The target is aryl-sulfate sulfotransferase from an Acetobacteraceae bacterium.

Target sequence: MPFSKKKGGNASHLQKRSLSISGHATSIALEKEFWDILESAAQRKKIALSKFISNIDSHQREGRPLTSTLRLKALEEAFLSANKHTSLGKYES

Starting nanobody, numbered sequentially along the chain: QVQLQESGGGLVQAGGSLRLSCAASGNISSLFAMGWYRQAPGKEREFVAAIYYGGEAVYADSVKGRFTISRDNAKNTVYLQMNSLKPEDTAVYYCASNMLRYWGQGTQVTVSS

Folding the sequences together gives this model.
Amino acid sequence: MPFSKKKGGNASHLQKRSLSISGHATSIALEKEFWDILESAAQRKKIALSKFISNIDSHQREGRPLTSTLRLKALEEAFLSANKHTSLGKYES
Amino acid sequence: QVQLQESGGGLVQAGGSLRLSCAASGNISSLFAMGWYRQAPGKEREFVAAIYYGGEAVYADSVKGRFTISRDNAKNTVYLQMNSLKPEDTAVYYCASNMLRYWGQGTQVTVSS
């Protein structure tokens, strides 16, 4: 299966979290890897994850689902941030 | 462990096009995202584009509208279609995956004016 650790896609990896987003309790389901990336990004900005996501939600383009916007943000963070801190792929697994 | 192999680099005139390929092999079930970076001589490596296995893609501002990243799940391959090439696109292009854990060897792209 290309790009996946699991057969049949990523649905079995989805983790649901309830977060207060712009004053409303919101349930969001994302892959664990995306949660990890978003948490790391929030930590670098020294703000809580719920605040980080609220900022994204309040500034996103109309009509795009929050989960899709969060995946795009996570891709940006993973590929931009890790590049600055990595000597060509030397990670601990 | 994953192996990434780039191909499709070469010499092209400004305004031209190239398509790069990155084929993944090995423990590919662990991949969820792949992307491209590039490095010109004397410069820091910079992000070009990345794609999530579900199809979402992101691009550096310098390539938006000119480059398109895509994937072929059956071939475990990601492509970078590069149109309207400029001399500043000259670099070694590297394929990367999974939080930059795996890297290819790089393929040279040279754009002459």
């Amino acid at each position: 299966m290309p790009f996946s650790k699991k057969k049949g896609g990523n649905a079995s990896h989805l983790q649901k979290r309830s977060l207060s987003i712009s004053g409303h309790a919101t349930s969001i389901a994302l892959e664990k890897e995306f949660w990890d990336i978003l948490e790391s990004a929030a930590q670098r900005k020294k703000i809580a994850l719920s605040k980080f996501i609220s900022n994204i939600d309040s500034h996103q383009r109309e009509g795009r689902p929050l989960t899709s916007t969060l995946r795009l943000k996570a891709l940006e963070e993973a590929f931009l941030s890790a590049n600055k801190h990595t000597s060509l792929g030397k990670y601990e697994s | 462990q994953v192996q990434l192999q780039e191909s499709g680099g070469g010499l092209v005139q400004a305004g031209g096009s190239l398509r790069l390929s990155c084929a993944a092999s090995g423990n590919i079930s662990s991949l969820f995202a792949m992307g491209w970076y590039r490095q010109a001589p004397g410069k820091e490596r910079e992000f070009v584009a990345a794609i999530y296995y579900g199809g979402e893609a992101v691009y550096a501002d310098s390539v938006k509208g000119r480059f398109t990243i895509s994937r072929d799940n059956a071939k475990n391959t990601v492509y970078l279609q590069m149109n309207s090439l400029k001399p500043e696109d000259t670099a070694v292009y590297y394929c990367a995956s999974n939080m930059l854990r795996y890297w290819g060897q790089g393929t040279q792209v040279t754009v002459s004016s």

All structures and changes in binding described here come from computation, not from measurement.

The first variant is p.Ser29His, in the binder's CDR1, where the serine only grazes the target's Ser4 and Lys6. Binding is predicted to be essentially unaffected. The histidine makes an equally faint contact with target Lys7, which suggests that this position lies at the fringe of the interface. The starting design remains the running best.

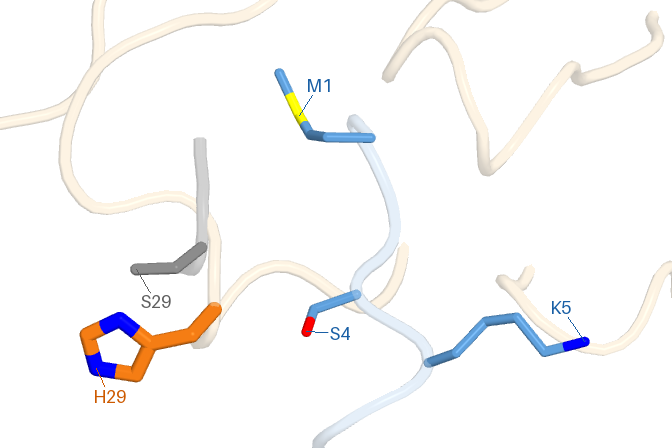
p.Ser29His near target Met1, Ser4 and Lys5, with the old side chain in gray, the new one in orange and target residues in blue. In every panel, a dashed line is a polar contact in that particular model; only those that persist from model to model count as bonds in the text.

The edit p.Arg101Asp reverses the charge of a CDR3 residue that has no steady contact with the target. It leaves the binder's predicted hold looser than that of the running best. The variant cannot be placed on the target with confidence, and the contacts do not explain why. Arg101 stays.

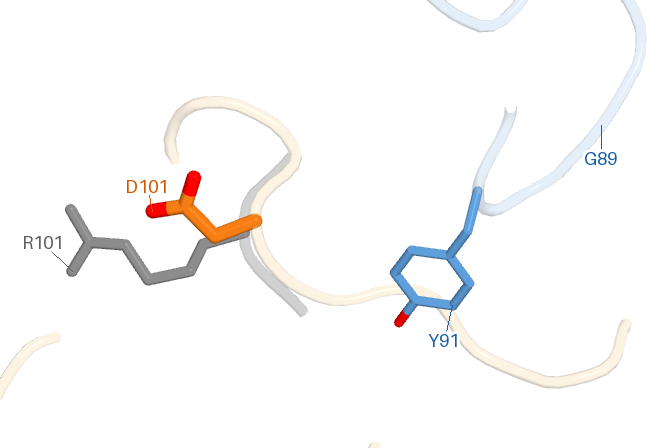
p.Arg101Asp with target Gly89 and Tyr91.

In p.Ala33Ile/p.Val58Phe, two small binder residues grow. Ala33 in CDR1 rests on target Phe79, and Val58 in CDR2 rests on Leu75 and Glu76 of the same target helix. With both edits installed, the nanobody is expected to be an inferior binder. No reliable pose emerges. Extra bulk may crowd the helix, although neither edit can be blamed individually, and both are dropped.

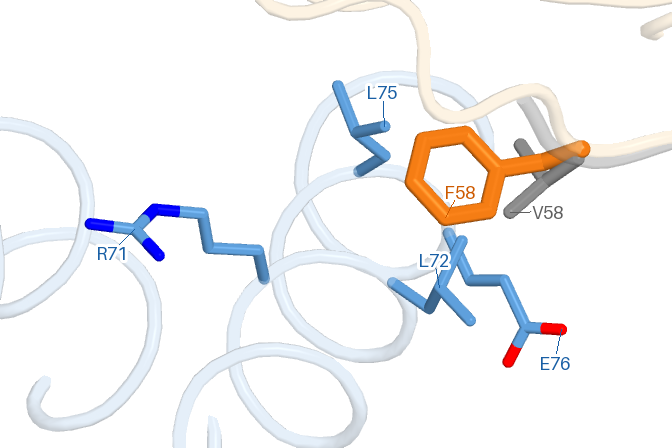
p.Val58Phe, overlaid on the earlier design's pose, with target Arg71, Leu72, Leu75 and Glu76.

The pair p.Met99Thr/p.Leu100Gly trims two hydrophobic side chains in CDR3. Met99 packs against target Ile37 and Ala78, and Leu100 against target Phe79 and Ala82. The takeaway is that predicted binding improves. Thr99 and Gly100 each merely brush target Ala82, so new packing by these residues does not explain the gain. Smaller side chains and a more flexible backbone may let the loop settle more comfortably. The credit cannot be divided, and both edits enter the running best.

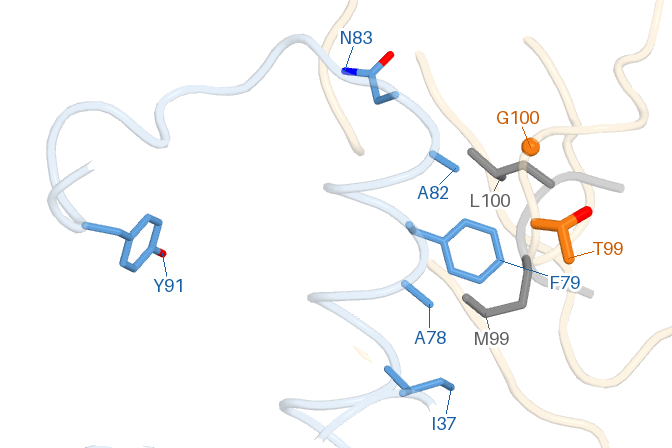
p.Met99Thr/p.Leu100Gly with target Ile37, Ala78, Phe79 and Ala82.

Next, p.Met34Thr shortens a CDR1 residue that packs against Phe3 in the target's N-terminal loop. Predicted binding suffers. The pose shifts, and the threonine has only a slight contact with target Phe79. A long, flexible methionine can mold itself to an aromatic ring, which a short, polar side chain probably cannot do here. Met34 is retained.

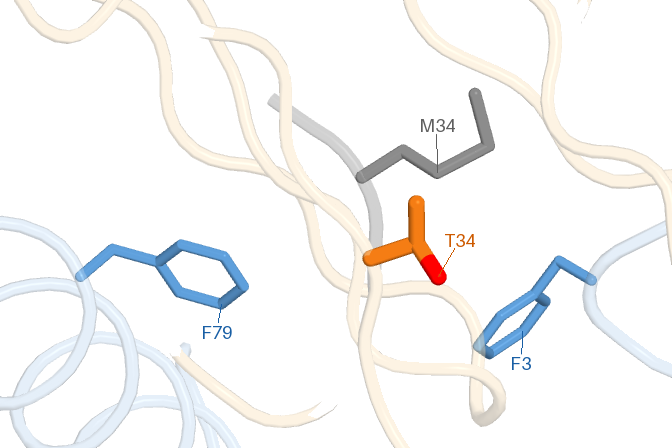
p.Met34Thr with target Phe3 and Phe79.

The edit p.Glu56Gly removes a CDR2 side chain that, in the running best, lies against target Arg71 and forms a salt bridge with it. The change leaves the modelled hold much tighter. Gly56 only skims target Leu72 and Leu75, and the salt bridge is gone. An exposed ion pair often contributes little, because both partners give up water to form it. Glycine may also relax the CDR2 turn or let it approach the helix more closely. This variant becomes the running best.

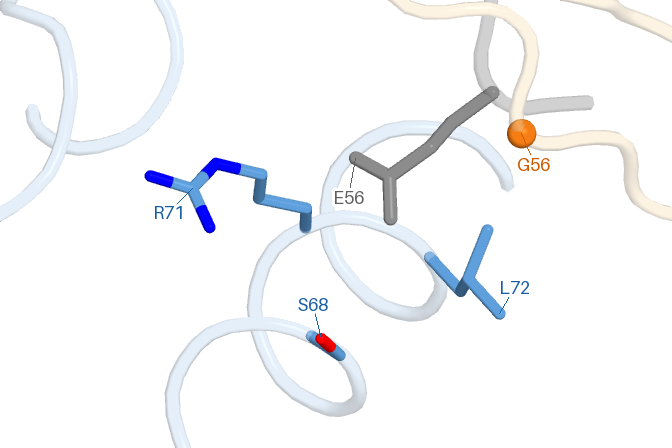
p.Glu56Gly with target Ser68, Arg71 and Leu72.

The variant p.Tyr52Gln/p.Gly56Val alters CDR2 twice. Tyr52 packs against target Phe34, Arg71 and Leu75, while Gly56 lightly touches target Leu72 and Leu75. With these edits, the nanobody is predicted to be a far inferior binder. Its placement is uncertain. Glutamine lacks the broad ring that spans those three target residues, and a branched valine may strain the turn. Either could be responsible, and neither is kept.

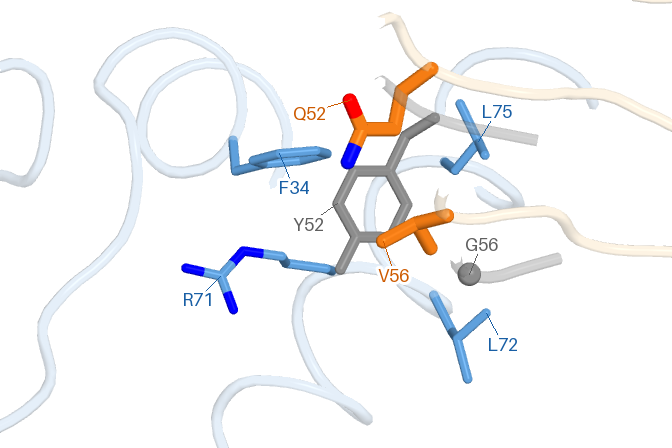
p.Tyr52Gln/p.Gly56Val with target Phe34, Arg71, Leu72 and Leu75.

The edit p.Arg101Asp returns, now on a running best with altered CDR2 and CDR3 loops, where the arginine still has no steady target contact. This time, computed binding deteriorates sharply. The aspartate finds no lasting partner either. Two losses on different backgrounds suggest an indirect role, perhaps in CDR3 shape or overall charge, that the contacts do not reveal. Arg101 stays again.

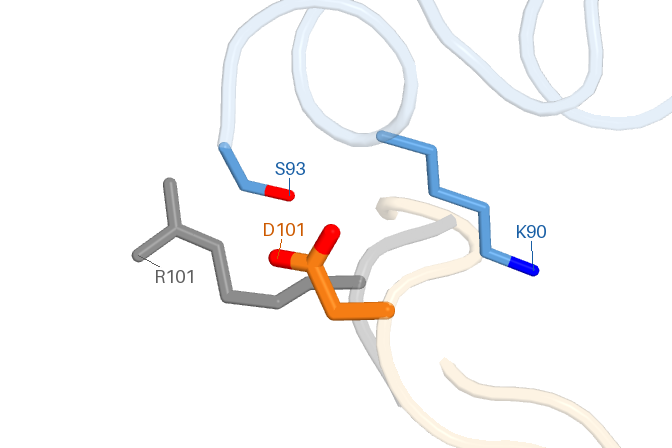
p.Arg101Asp with target Lys90 and Ser93.

With p.Tyr53Asp/p.Val58Arg, two charges enter CDR2. Tyr53 packs against target Phe3, Lys5 and Glu31 and hydrogen bonds to that glutamate, while Val58 sits on target Leu72, Leu75 and Glu76. Binding is predicted to suffer greatly. There is no dependable pose to inspect. Aspartate would put a negative charge near target Glu31, and arginine would bring a long, charged chain to two leucines, so both are plausible causes. The pair is discarded.

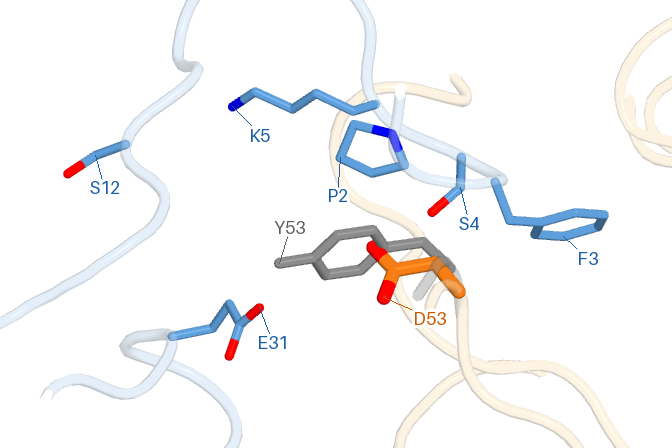
p.Tyr53Asp with target Phe3, Lys5 and Glu31.

The pair p.Ala50Arg/p.Ala57Val enlarges two CDR2 alanines. Ala50 packs against target Leu75 and Phe79, and Ala57 just reaches target Leu72 and Leu75. These edits leave the predicted hold far looser. The complex cannot be modelled with confidence. Arginine seems a poor match for a hydrophobic spot that a methyl group already reaches, though the valine's share is unknown. Both alanines remain.

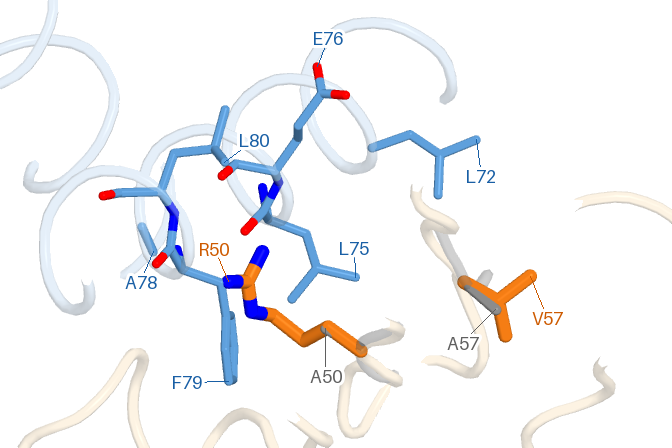
p.Ala50Arg/p.Ala57Val, overlaid on the earlier design's pose, with target Leu72, Leu75, Glu76 and Phe79.

The edit p.Gly56Asp puts an acidic side chain back into CDR2, where the glycine skims target Leu72 and Leu75. With it installed, the nanobody is expected to be a much weaker binder. Asp56 packs against target Leu72 without forming a salt bridge to target Arg71, and binder Tyr53 loses its hydrogen bond to target Glu31. A carboxylate beside a leucine is poorly compensated, and the loop appears disturbed. Glycine has now outperformed both acids, which suggests that this position is best left bare, and it is kept.

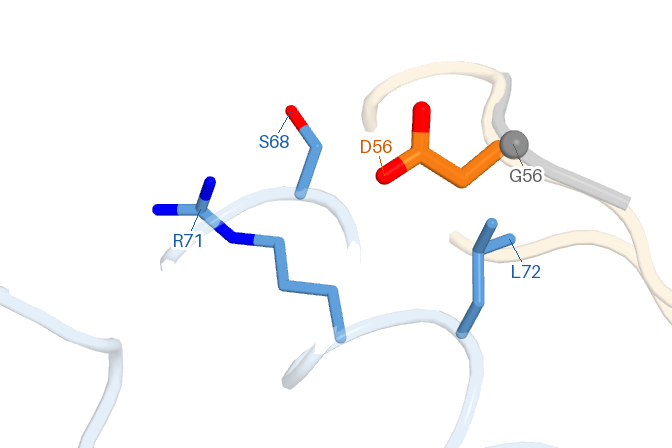
p.Gly56Asp with target Ser68, Arg71 and Leu72.

In CDR3, p.Asn98Arg replaces a small polar residue that packs against target Phe79. The upshot is that predicted binding deteriorates. Arg98 barely reaches that ring, and binder Tyr53 loses its packing against target Lys5. The long, charged side chain seems to find no useful partner on this largely nonpolar surface, so the running best is unchanged.

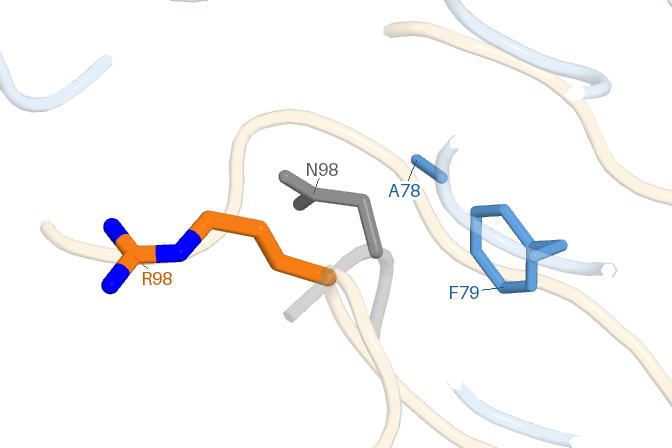
p.Asn98Arg with target Ala78 and Phe79.

The variant p.Met34Thr/p.Gly100Glu combines edits in CDR1 and CDR3. Met34 packs against target Phe3, and Gly100 brushes target Ala82. Computed binding suffers badly. No trustworthy pose is found. The threonine was already unfavorable alone, and a charged side chain at position 100 may add to the cost, but its effect is not isolated. Neither edit is carried forward.

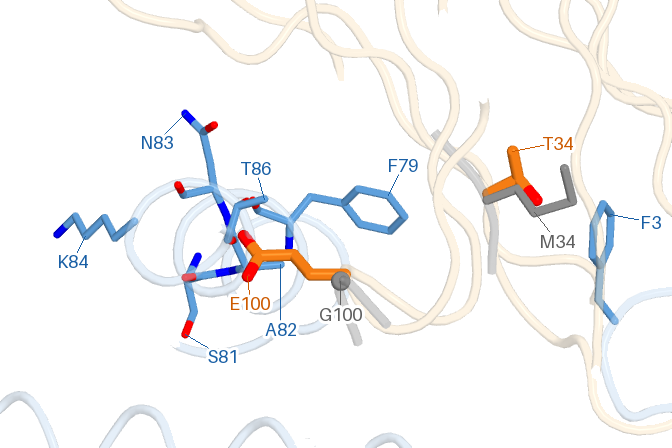
p.Met34Thr/p.Gly100Glu, overlaid on the earlier design's pose, with target Phe3, Phe79, Ala82 and Asn83.

The edit p.Val58His changes only the CDR2 valine that sits on target Leu72, Leu75 and Glu76. It leaves the modelled grip much looser. The binder again lacks a reliable placement. Phenylalanine and arginine here were accompanied by other edits, but histidine shows that a change at this position can be costly by itself. All three results fit a site that prefers a compact, nonpolar side chain, and Val58 stays.

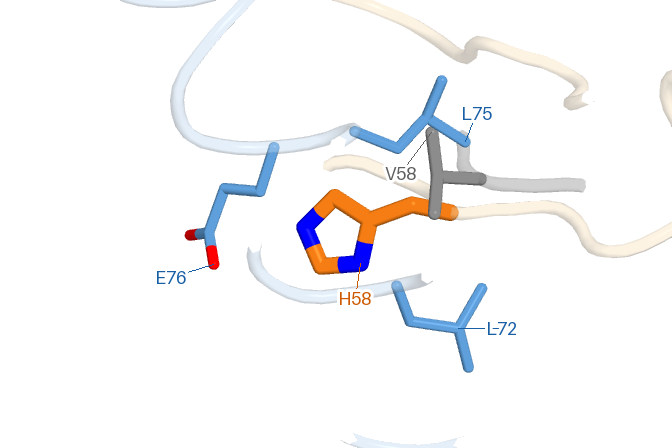
p.Val58His with target Leu72, Leu75 and Glu76.

The edit p.Phe32Tyr adds a single hydroxyl to a CDR1 ring that packs against target Glu33 and Phe34. With tyrosine in place, the nanobody is predicted to be a far poorer binder. Tyr32 keeps the contact with target Glu33 but loses Phe34, and binder Tyr53 comes away from target Lys5. The hydroxyl may be hard to accommodate without displacing the ring from its aromatic partner, so even this conservative edit is dropped.

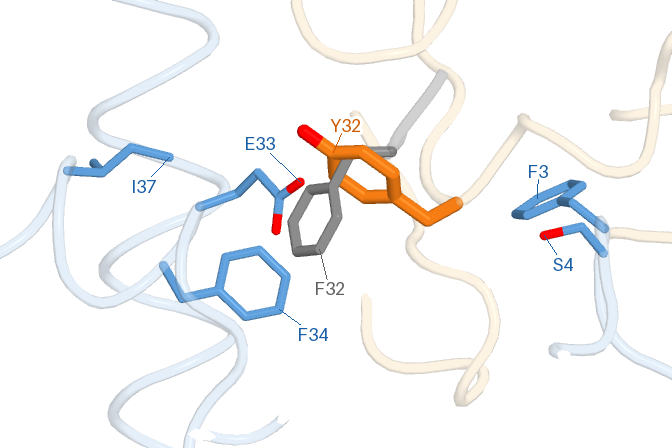
p.Phe32Tyr with target Glu33, Phe34 and Ile37.

The pair p.Leu31Lys/p.Phe32Ser makes two adjacent CDR1 residues polar. Leu31 packs against target Phe3 and shares a backbone-to-backbone hydrogen bond with target Ser4, while Phe32 lies on target Glu33 and Phe34. The result is a steep fall in predicted binding. The pose shifts, Lys31 only grazes target Ala11, and Ser32 has no steady contact. Binder Met34 and Tyr53 both lose target Phe3, and Tyr53 also loses target Lys5. Together the edits appear to undo the hydrophobic cradle around the target's N-terminal loop, and they are not kept.

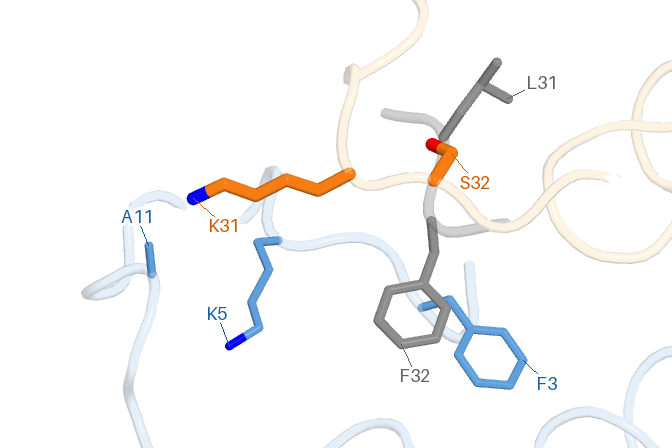
p.Leu31Lys/p.Phe32Ser, with the old binder overlaid on the new pose, near target Phe3, Lys5 and Ala11.

The edit p.Asn98Phe places an aromatic ring in CDR3, where the asparagine packs against target Phe79. Binding is predicted to improve. Phe98 packs against target Glu33, Phe34, Ile37 and Ala78, bridging two helical stretches. Binder Phe32 gains packing against target Glu31, although binder Tyr53 loses target Lys5. The ring probably fills a mostly hydrophobic hollow that asparagine is too small, and arginine too polar, to use. This variant becomes the running best.

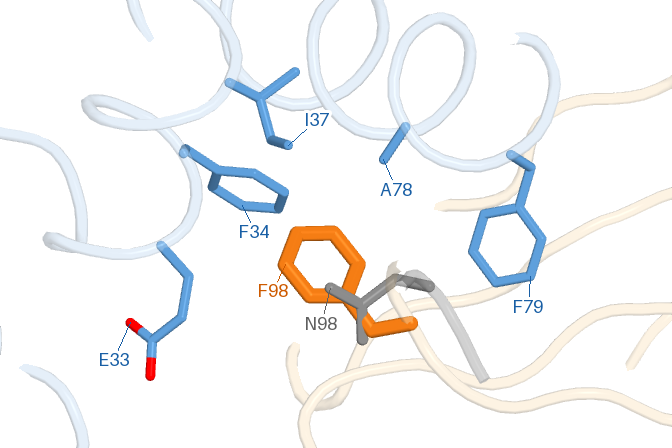
p.Asn98Phe with target Glu33, Phe34, Ile37, Ala78 and Phe79.

Next door in CDR3, p.Ser97Gln lengthens a residue that only just touches target Phe79. It leaves the predicted hold about as it was. Gln97 makes the same faint contact, but the pose shifts. Binder Arg45 gains a hydrogen bond to the backbone of target Asn83, and binder Phe98 gains packing against target Phe79. Meanwhile, binder Leu31 and Met34 lose target Phe3, and binder Asn73 loses target Pro2. These changes may roughly cancel, and Ser97 is retained.

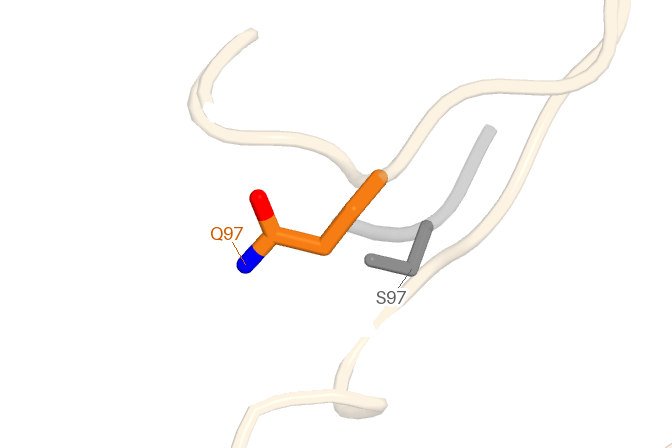
p.Ser97Gln, with no target residue close enough to be drawn.

The variant p.Gly56Asp/p.Phe98Asp puts an acid into both CDR2 and CDR3. Gly56 skims target Leu72 and Leu75, while Phe98 packs against target Glu33, Phe34, Ile37 and Ala78. With both installed, the nanobody is expected to be a far inferior binder. Asp56 makes only glancing contacts with target Ser68, Arg71, Leu72 and Leu75. Asp98 has no steady partner, and binder Tyr53 loses its packing against target Glu31. Vacating the hydrophobic hollow probably hurts, but Asp56 alone already caused a large predicted loss, so the shares cannot be assigned. Both edits are dropped.

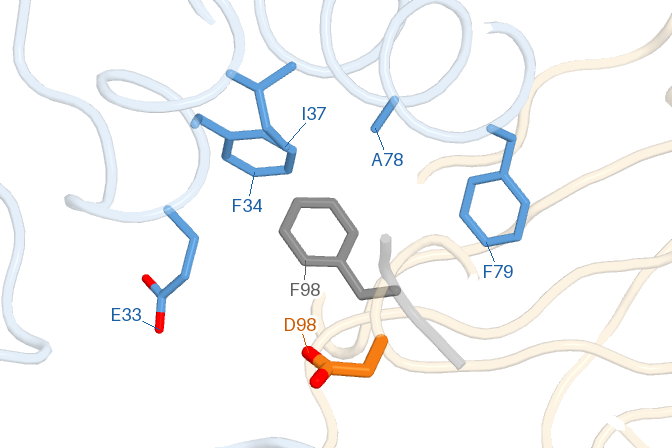
p.Phe98Asp with target Glu33, Phe34, Ile37, Ala78 and Phe79.

The best design overall carries p.Glu56Gly/p.Asn98Phe/p.Met99Thr/p.Leu100Gly. It is predicted to bind far better than the starting nanobody, and its interface is modelled with confidence.

Final sequence: QVQLQESGGGLVQAGGSLRLSCAASGNISSLFAMGWYRQAPGKEREFVAAIYYGGGAVYADSVKGRFTISRDNAKNTVYLQMNSLKPEDTAVYYCASFTGRYWGQGTQVTVSS

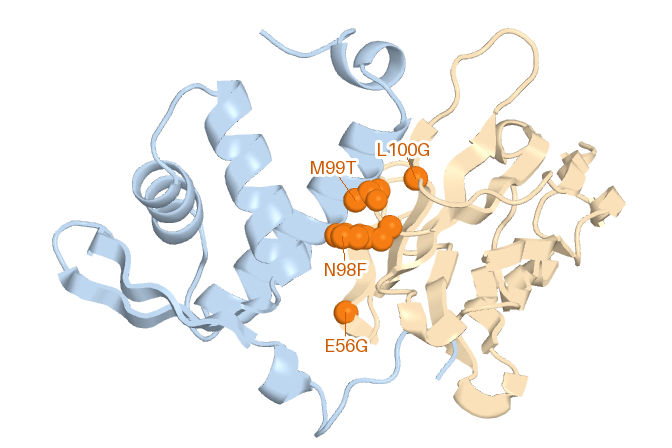
The whole final complex, with the target in pale blue, the binder in pale orange and the side chains that differ from the start as orange spheres.

The predictions favor a binder that covers the target's hydrophobic patches with closely fitted side chains. Target Phe3 is surrounded by binder Leu31, Met34, Ile51, Tyr53, Arg71 and Val78, and a long, nonpolar residue is preferred at binder position 34. The surface around target Phe34 and Ile37 suits aromatic rings, with phenylalanine at binder positions 32 and 98. Binder Tyr52 spans target Phe34, Arg71 and Leu75, while binder Tyr53 hydrogen bonds to target Glu31.

Along the target helix bearing Leu72, Leu75 and Phe79, the favored designs keep binder Ala33, Ala50 and Val58 small and nonpolar, although only position 58 was changed on its own. Framework Tyr37 and Phe47 also pack against target Phe79, and framework Arg45 hydrogen bonds to target Asn83, but none of these was varied. The models prefer glycine at binder position 56, even at the cost of a salt bridge, and the compact pair Thr99 and Gly100 in CDR3. The edits at binder positions 29 and 97 make little predicted difference.

The predictions argue against acids at binder positions 56 and 101, charge at 98, a hydroxyl on the ring at 32, and bulkier or more polar residues at 58. They favor adding bulk where a hydrophobic hollow can receive it, as at position 98, while keeping the neighboring CDR3 residues small.